Designing a minibinder against a phage protein

The target is a phage protein, or possibly one domain of it, with this sequence: MSRNIENTRIDKAEYKRIMTNRINEVLESEKGTDFNALIFKGYIEKNGANNLVLSLNQEGHRVITPYGTRKWLTTDIREWVLREENQKNINKDLADIVITMINYTGKASFEQRLFRSMKKVFKL

The site first occupied by the binder is a helix near the target's C-terminus, where nonpolar side chains lie among basic ones. The starting design is a minibinder of 63 residues and three helices: MKYSKDEVINLAAILRDGLKDGKLPKDFPLYKIVEKHYDEEHSDEEMADEIIKYKKELEKKNQ

Predicted complex (target, then binder):
């Protein structure tokens, strides 16, 4: 589902209110407090992988590798969410929302993601 | 209503990834800011603060 397409076709304020209510319902349906729930809920609550990674690293979470620990990267979020084992251990509606958001984001090239972000910040 | 700091932090993260992957053109307007903040010692929020300063200077130049 593409947020941009839906925003251009209905009253943006009404759409935002409806989707906010729905998203809050889905977030509340997941009662888990484990790390998997933190990732899936955090993707939505922090409005994307970039903000989630910042929060995880700021709170001291690290990726454990055979060679030591390192900070989380956005690609780690994508890999975590796309693992079927992690998807099975989360509320289905929540997983579906996050997977859809990641696949949309993951399909956009660096150049397109940069262009969209620069346009928002610098009015290009 | 205006662009939030979170949007600039998101831009910083995209730029950092681009520099890491060798995809950010060296003549890109923000390249030196991204290069300065590339390592683990500088957060995306710190880079965003510098990007905001650059944005303000650009706006002053265009007045």
């Amino acid at each position: 589902m593409s947020r941009n397409i839906e925003n251009t076709r209905i009253d943006k304020a009404e759409y935002k209110r409806i989707m906010t209510n729905r998203i809050n319902e889905v977030l509340e349906s997941e009662k888990g407090t484990d790390f998997n729930a933190l990732i899936f809920k955090g993707y939505i609550e922090k409005n994307g992988a970039n903000n989630l990674v910042l929060s995880l690293n700021q709170e001291g979470h690290r990726v454990i590798t055979p060679y030591g620990t390192r900070k989380w990267l956005t690609t780690d979020i994508r890999e975590w969410v796309l693992r079927e084992e992690n998807q099975k251990n989360i509320n289905k509606d929540l997983a579906d929302i996050v997977i859809t958001m990641i696949n949309y984001t993951g399909k956009a090239s660096f150049e397109q993601r940069l262009f969209r972000s620069m346009k928002k910040v610098f009015k290009l | 209503m205006k662009y939030s700091k979170d949007e600039v932090i998101n831009l910083a993260a995209i730029l950092r990834d681009g520099l890491k992957d060798g995809k950010l053109p060296k003549d890109f307007p923000l390249y030196k800011i991204v290069e300065k903040h590339y390592d683990e010692e500088h957060s995306d929020e710190e880079m965003a603060d510098e990007i905001i300063k650059y944005k303000k200077e650009l706006e002053k130049k265009n007045q």

At the outset, V8, L11, I14 and L15 of the binder's first helix lie along the target from F110 to V121, while binder L30, I51, Y54, K55 and L58 gather around target F122. Each trial makes one or more swaps in the incumbent, the best binder so far. All structures and binding effects here are computed estimates, and only experiments could confirm them.

Trial 1. What does L11I, in the first helix, do?

Result: It is predicted to be severely damaging. L11 rests against target S117, M118 and V121, but the isoleucine variant has no reliable pose. Both side chains are nonpolar and equal in size, so shape probably matters: isoleucine branches closer to the backbone and is less suited to a helix.

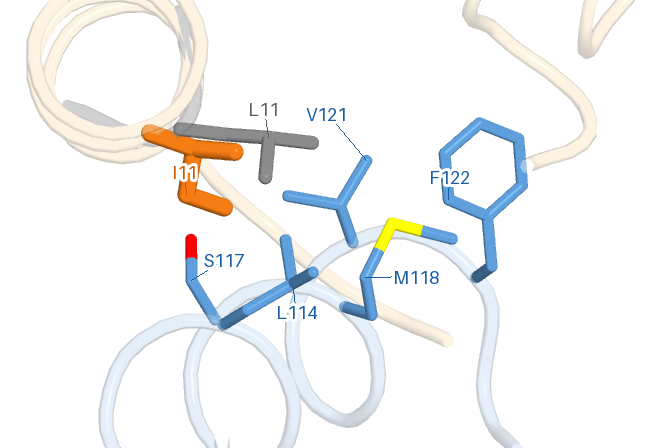
L11I beside target S117, M118 and V121, with the old side chain gray, the new one orange and target residues blue. The close-ups each come from a single predicted structure, whose polar contacts are dashed; the text counts only contacts that most of the models share.

Trial 2. How does Y3W/D6E/L24S fare?

Result: The set brings a large predicted loss, and the binder cannot be placed with confidence. In the incumbent, loop residue Y3 grazes target K120 and V121, L24 brushes target F110 and L114, and D6 has no lasting partner. A bulkier ring could crowd one edge of the site, or serine could remove nonpolar cover from the other.

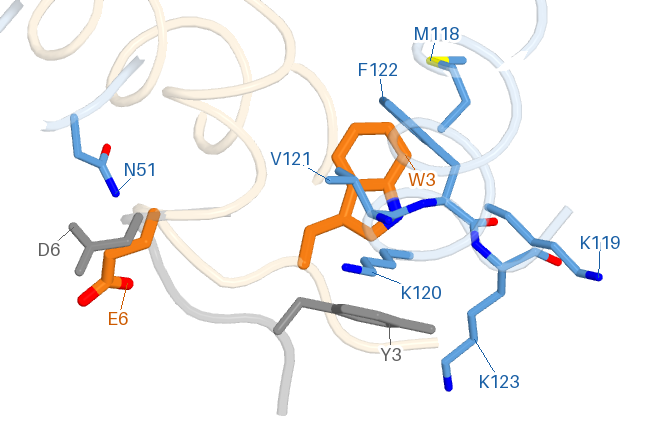
D6E and Y3W near target K120, V121 and F122.

Trial 3. What follows from N10Y/G18I/L58K?

Result: This is computed to be highly unfavorable, leaving the pose uncertain. N10 and G18 in the first helix lightly touch target S117 and F110, respectively, and both become much bulkier. In the third helix, lysine brings a charge to where L58 meets target F122. Any of these swaps could be responsible.

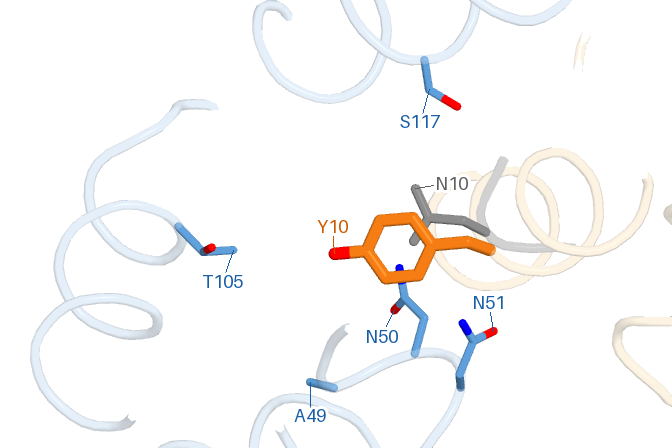
N10Y with target N50, N51 and S117.

Trial 4. What is the effect of L11A/D44T/L58K?

Result: The predicted loss is large, and no dependable pose emerges. Alanine is probably too short to fill L11's place against target M118 and V121, and lysine again replaces a nonpolar neighbor of target F122. D44 has no stable contact at this stage, though its share cannot be separated out.

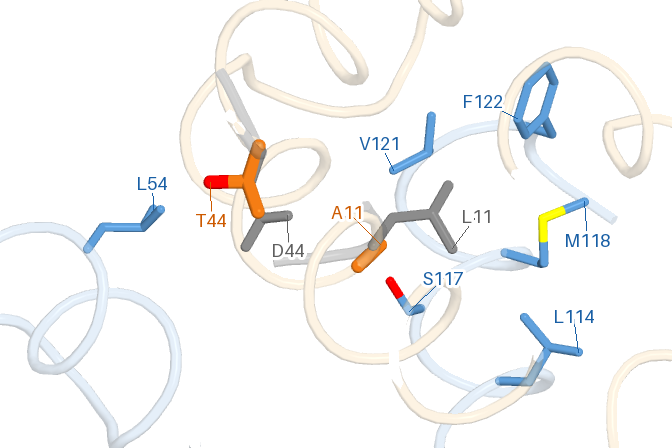
L11A and D44T with target L54, M118 and V121.

Trial 5. How does L11I/D17K/E35T compare with the incumbent?

Result: It is computed to be very unfavorable, with no trustworthy placement. Neither D17 nor E35 holds a steady contact in the incumbent. L11I had the same outcome alone, so disturbing the fit against target M118 and V121 may be explanation enough.

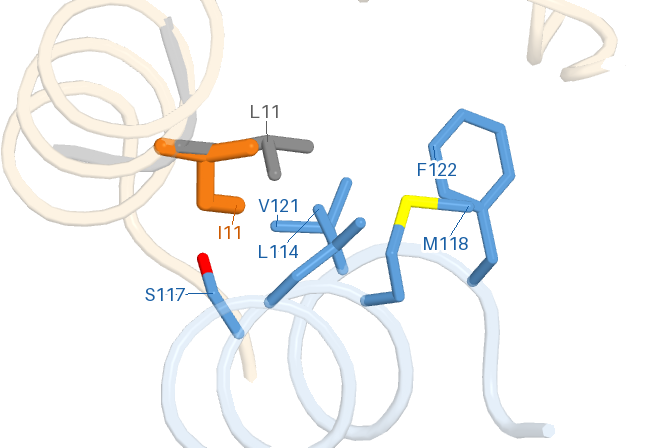
L11I among target L114, M118 and V121.

Trial 6. What happens with N10S/I14G/G18D, all in the first helix?

Result: Together they are predicted to be badly damaging, and the pose is unresolved. I14 nestles against target F110, R113 and L114, whereas glycine has no side chain to offer and tends to loosen helices. Aspartate also puts a charge near target F110, and serine shortens a residue that skims target S117. The effects are not separable.

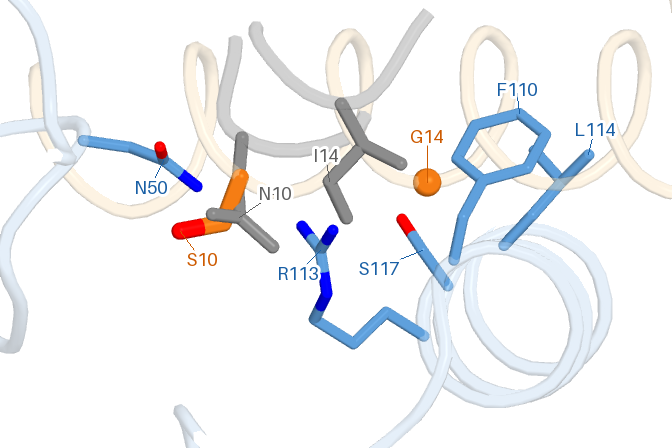
I14G and N10S with target F110, R113, L114 and S117.

Trial 7. Where does I9L/L30E/D44L leave the design?

Result: It suffers a large predicted loss and has no convincing pose. Of the original residues, only L30 in the second helix steadily touches the target, at M118 and F122. Burying glutamate against those nonpolar side chains is a plausible cost, although the other swaps may contribute.

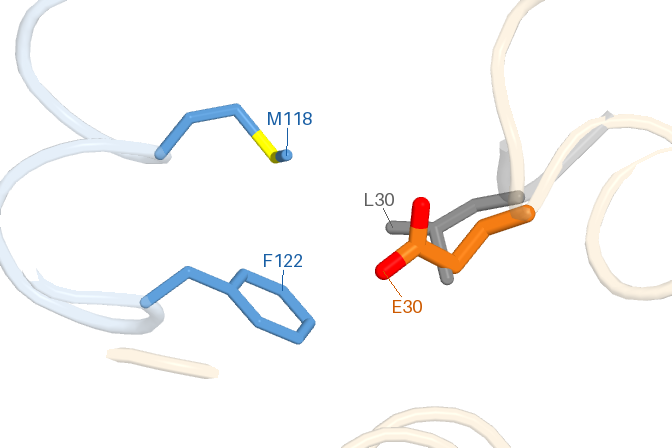
L30E beside target M118 and F122.

Trial 8. What about L30F alone?

Result: The swap is computed to be strongly unfavorable. Leucine's packing on target M118 and F122 gives way to an uncertain pose. Phenylalanine is also nonpolar, which suggests that a broad, rigid ring fits poorly in this space.

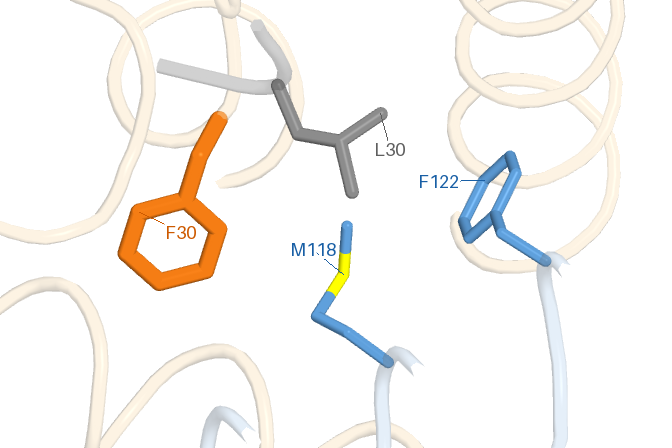
L30F with target M118 and F122.

Trial 9. And what does L30R do?

Result: Arginine is predicted to be very damaging too, and the binder finds no clear position. Its long, charged side chain seems a poor match for target M118 and F122. Taken together, the variants at position 30 suggest a need for both leucine's shape and its nonpolar character, whether for the interface or for the binder's own fold.

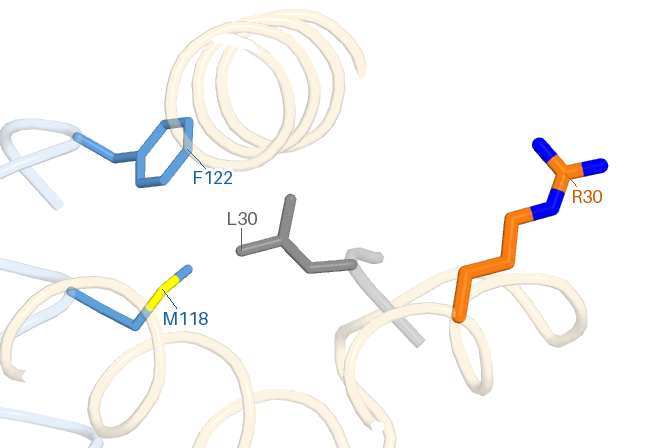
L30R next to target M118 and F122.

Trial 10. What comes of D6E/D39N/K55F?

Result: The combination is computed to be favorable, and all three swaps enter the new incumbent. K55, in the third helix, lies against target F122 and hydrogen-bonds to the backbone of target V121. F55 gives up that bond but stays against F122, where pairing two aromatic rings may help. Positions 6 and 39 have no steady contact before or after, yet F55 cannot take sole credit.

The binder also moves. Its M1 now meets target F122 and K123, and Y3 reaches target F122. Meanwhile L11 leaves target S117, and F28 and L30 leave target M118.

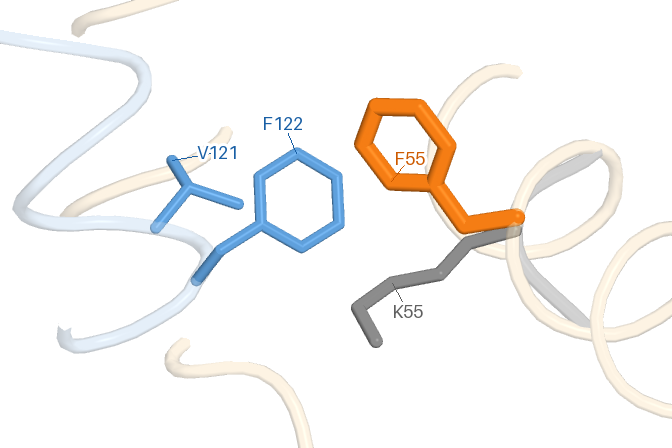
K55F beside target V121 and F122.

Trial 11. How does the loop swap K23H fare?

Result: It is predicted to be tolerated, with about no change, so the incumbent keeps K23. Lysine leans on target F110. In a shifted pose, histidine retains that contact, adds target R78, G106 and K107, and hydrogen-bonds to the K107 backbone. Extra contacts need not mean stronger predicted binding.

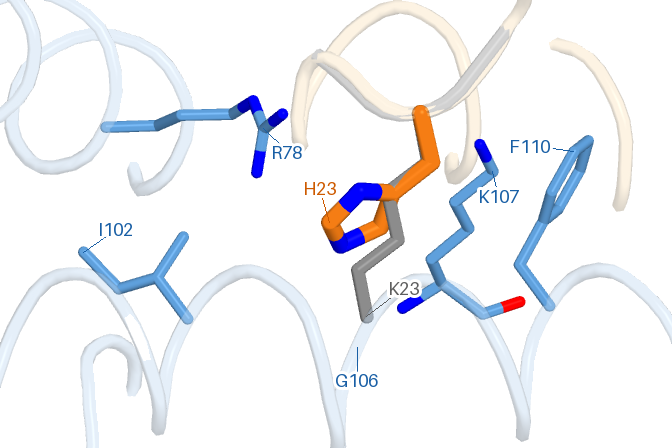
K23H among target R78, G106, K107 and F110.

Trial 12. What does S4D do in the loop before the first helix?

Result: It yields a large predicted gain and is carried forward. S4 has no steady partner, and D4 only grazes target K71, but the pose changes. E6, introduced earlier, now forms a salt bridge with target R62 and lies against target K71. The backbone of K2 hydrogen-bonds to target K123, while I14 parts from target L114. The added negative charge may draw this end of the binder toward the basic target loop, so that the benefit comes mostly through neighboring residues.

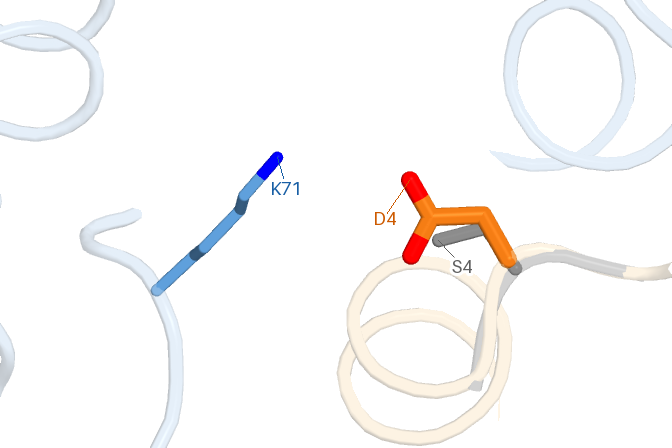
S4D near target K71.

Trial 13. What is the effect of K2L, near the binder's N-terminus?

Result: It is computed to be highly unfavorable. The backbone hydrogen bond to target K123 survives, but the binder shifts, breaking the salt bridges from E6 to target R62 and from E7 to target K71. I14 and L15 regain target L114, apparently without compensating. The contacts at position 2 do not explain why lysine matters.

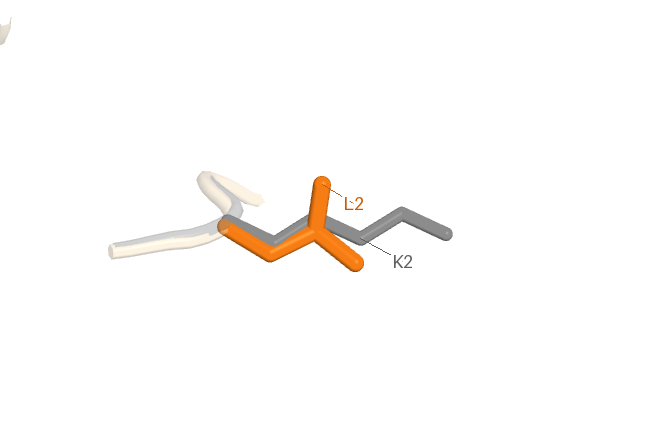
K2L, with no target residue close enough to be drawn.

Trial 14. How does K2W/N10L/F55L turn out?

Result: A large predicted loss follows, with no credible pose. In the incumbent, N10 hydrogen-bonds to the backbone of target K71 and sits against target K71 and L73. A leucine side chain cannot make such a bond. The set also removes K2's charge and the ring that F55 presents to target F122, so no single cause is established.

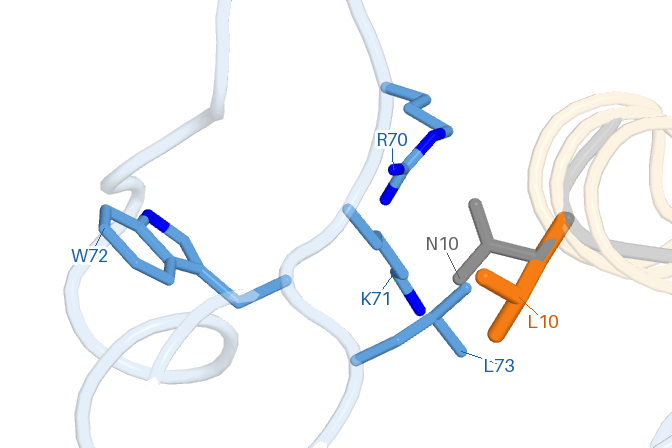
N10L beside target R70, K71, W72 and L73.

Trial 15. What happens with S43L, just before the third helix?

Result: The swap is predicted to be severely damaging. Serine brushes target Y67, while leucine brushes target K71 and L73 in an altered pose. I14 recovers target L114, but E6 and E7 lose their salt bridges. Serine often caps the start of a helix, so leucine may unsettle that structure or simply be too bulky here.

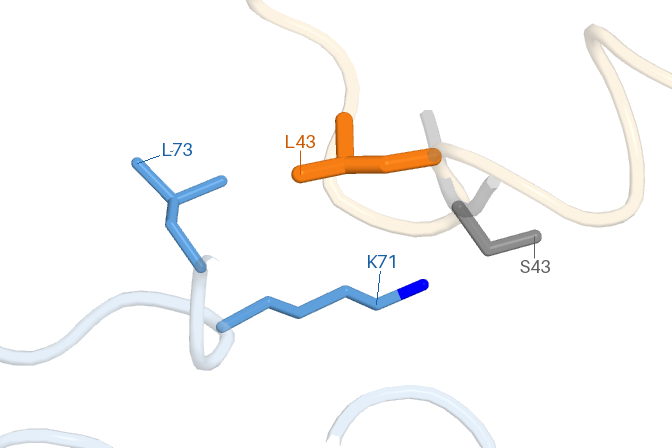
S43L near target K71 and L73.

Trial 16. What does R16V do in the first helix?

Result: Valine brings a large predicted loss. Arginine lies against target Y67, whereas the short valine keeps no steady contact. The binder moves, F55 picks up target V121, and the E6 and E7 salt bridges disappear. Arginine's reach may help hold the binder alongside the target loop.

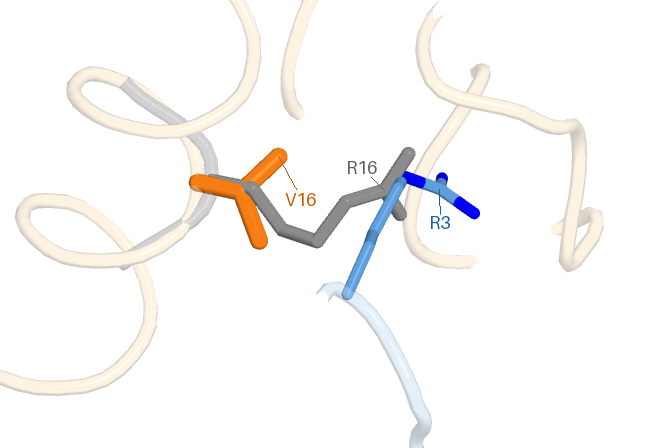
R16V with target R3.

Trial 17. How does F55H compare?

Result: It is computed to be strongly unfavorable. Histidine still touches target F122, adds target I10 and hydrogen-bonds to target Y15. The shifted binder also regains packing on target L114 and M118, but E6 loses target R62 and K71, and K2 loses its bond to target K123. The smaller, more polar ring seems to encourage a different orientation.

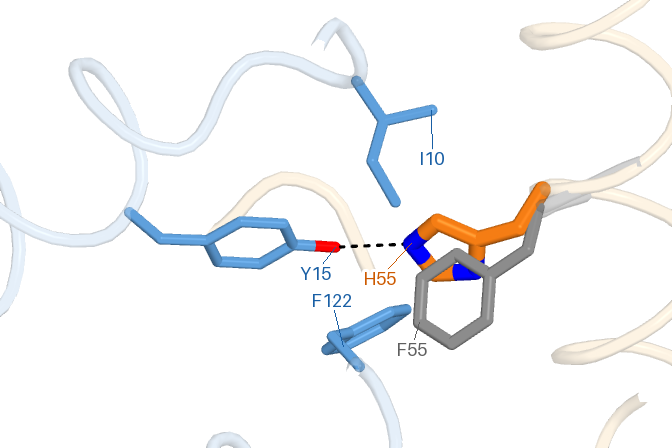
F55H among target I10, Y15 and F122.

Trial 18. What results from E7D/A13D/H42V?

Result: The set is predicted to be very damaging, and the incumbent stands. E7 forms a salt bridge with target K71, while D7 only rests against target K120 and V121, perhaps because it is too short. A13's packing on target R70 and H42's light touch on target Y67 both vanish. As the pose changes, contacts with target L114 and S117 return, but the E6 salt bridge and K2 hydrogen bond are lost. No one swap can be singled out.

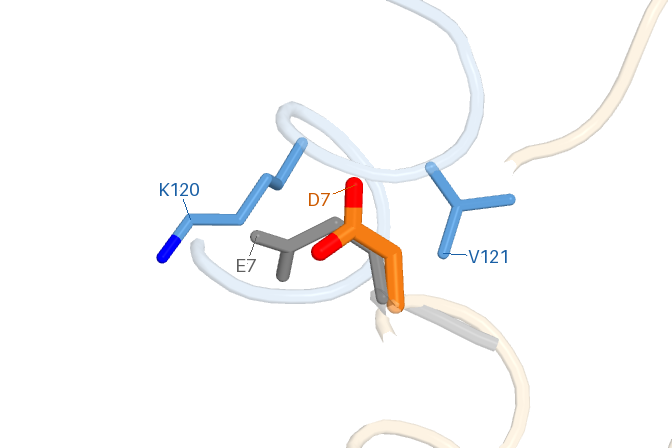
E7D beside target K120 and V121.

The best design overall carries S4D/D6E/D39N/K55F, a large predicted gain over the start, and its interface is modelled with confidence: MKYDKEEVINLAAILRDGLKDGKLPKDFPLYKIVEKHYNEEHSDEEMADEIIKYFKELEKKNQ

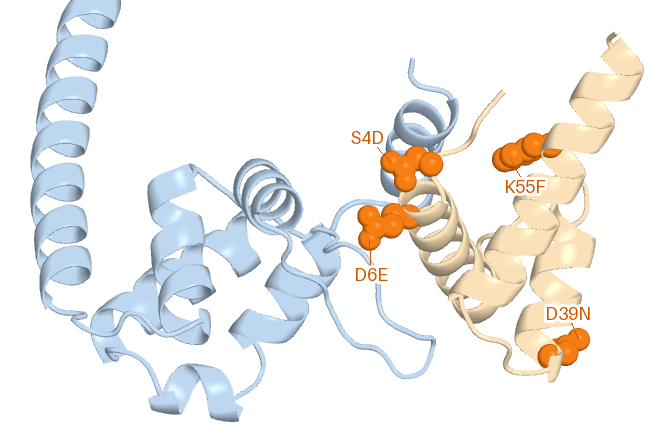
The final complex, with the target pale blue, the binder pale orange and the side chains of S4D/D6E/D39N/K55F as orange spheres.

The predictions favor a binder that covers the target's nonpolar helix and also reaches the neighboring basic loop. On the helix, V8 and L11 cover target V121, L11 also meets target M118, and I14, L24 and F28 cover the region of target F110 and L114. M1, Y3 and F55 surround target F122, with phenylalanine preferred over histidine at position 55.

Toward the loop, the predictions favor acidic side chains: aspartate at position 4, and glutamates at 6 and 7 to reach target R62 and K71. A polar N10 bonds to the target backbone, a long R16 meets target Y67, and nearby D17 pairs with target R113 on the helix. K2 and S43 are best kept, while position 23 accepts lysine or histidine.

The predictions argue against isoleucine at position 11 and aromatic or charged residues at 30, at least in the starting pose where these were tried. Above all, they disfavor swaps that gain nonpolar packing while giving up the salt bridges to the target's basic loop.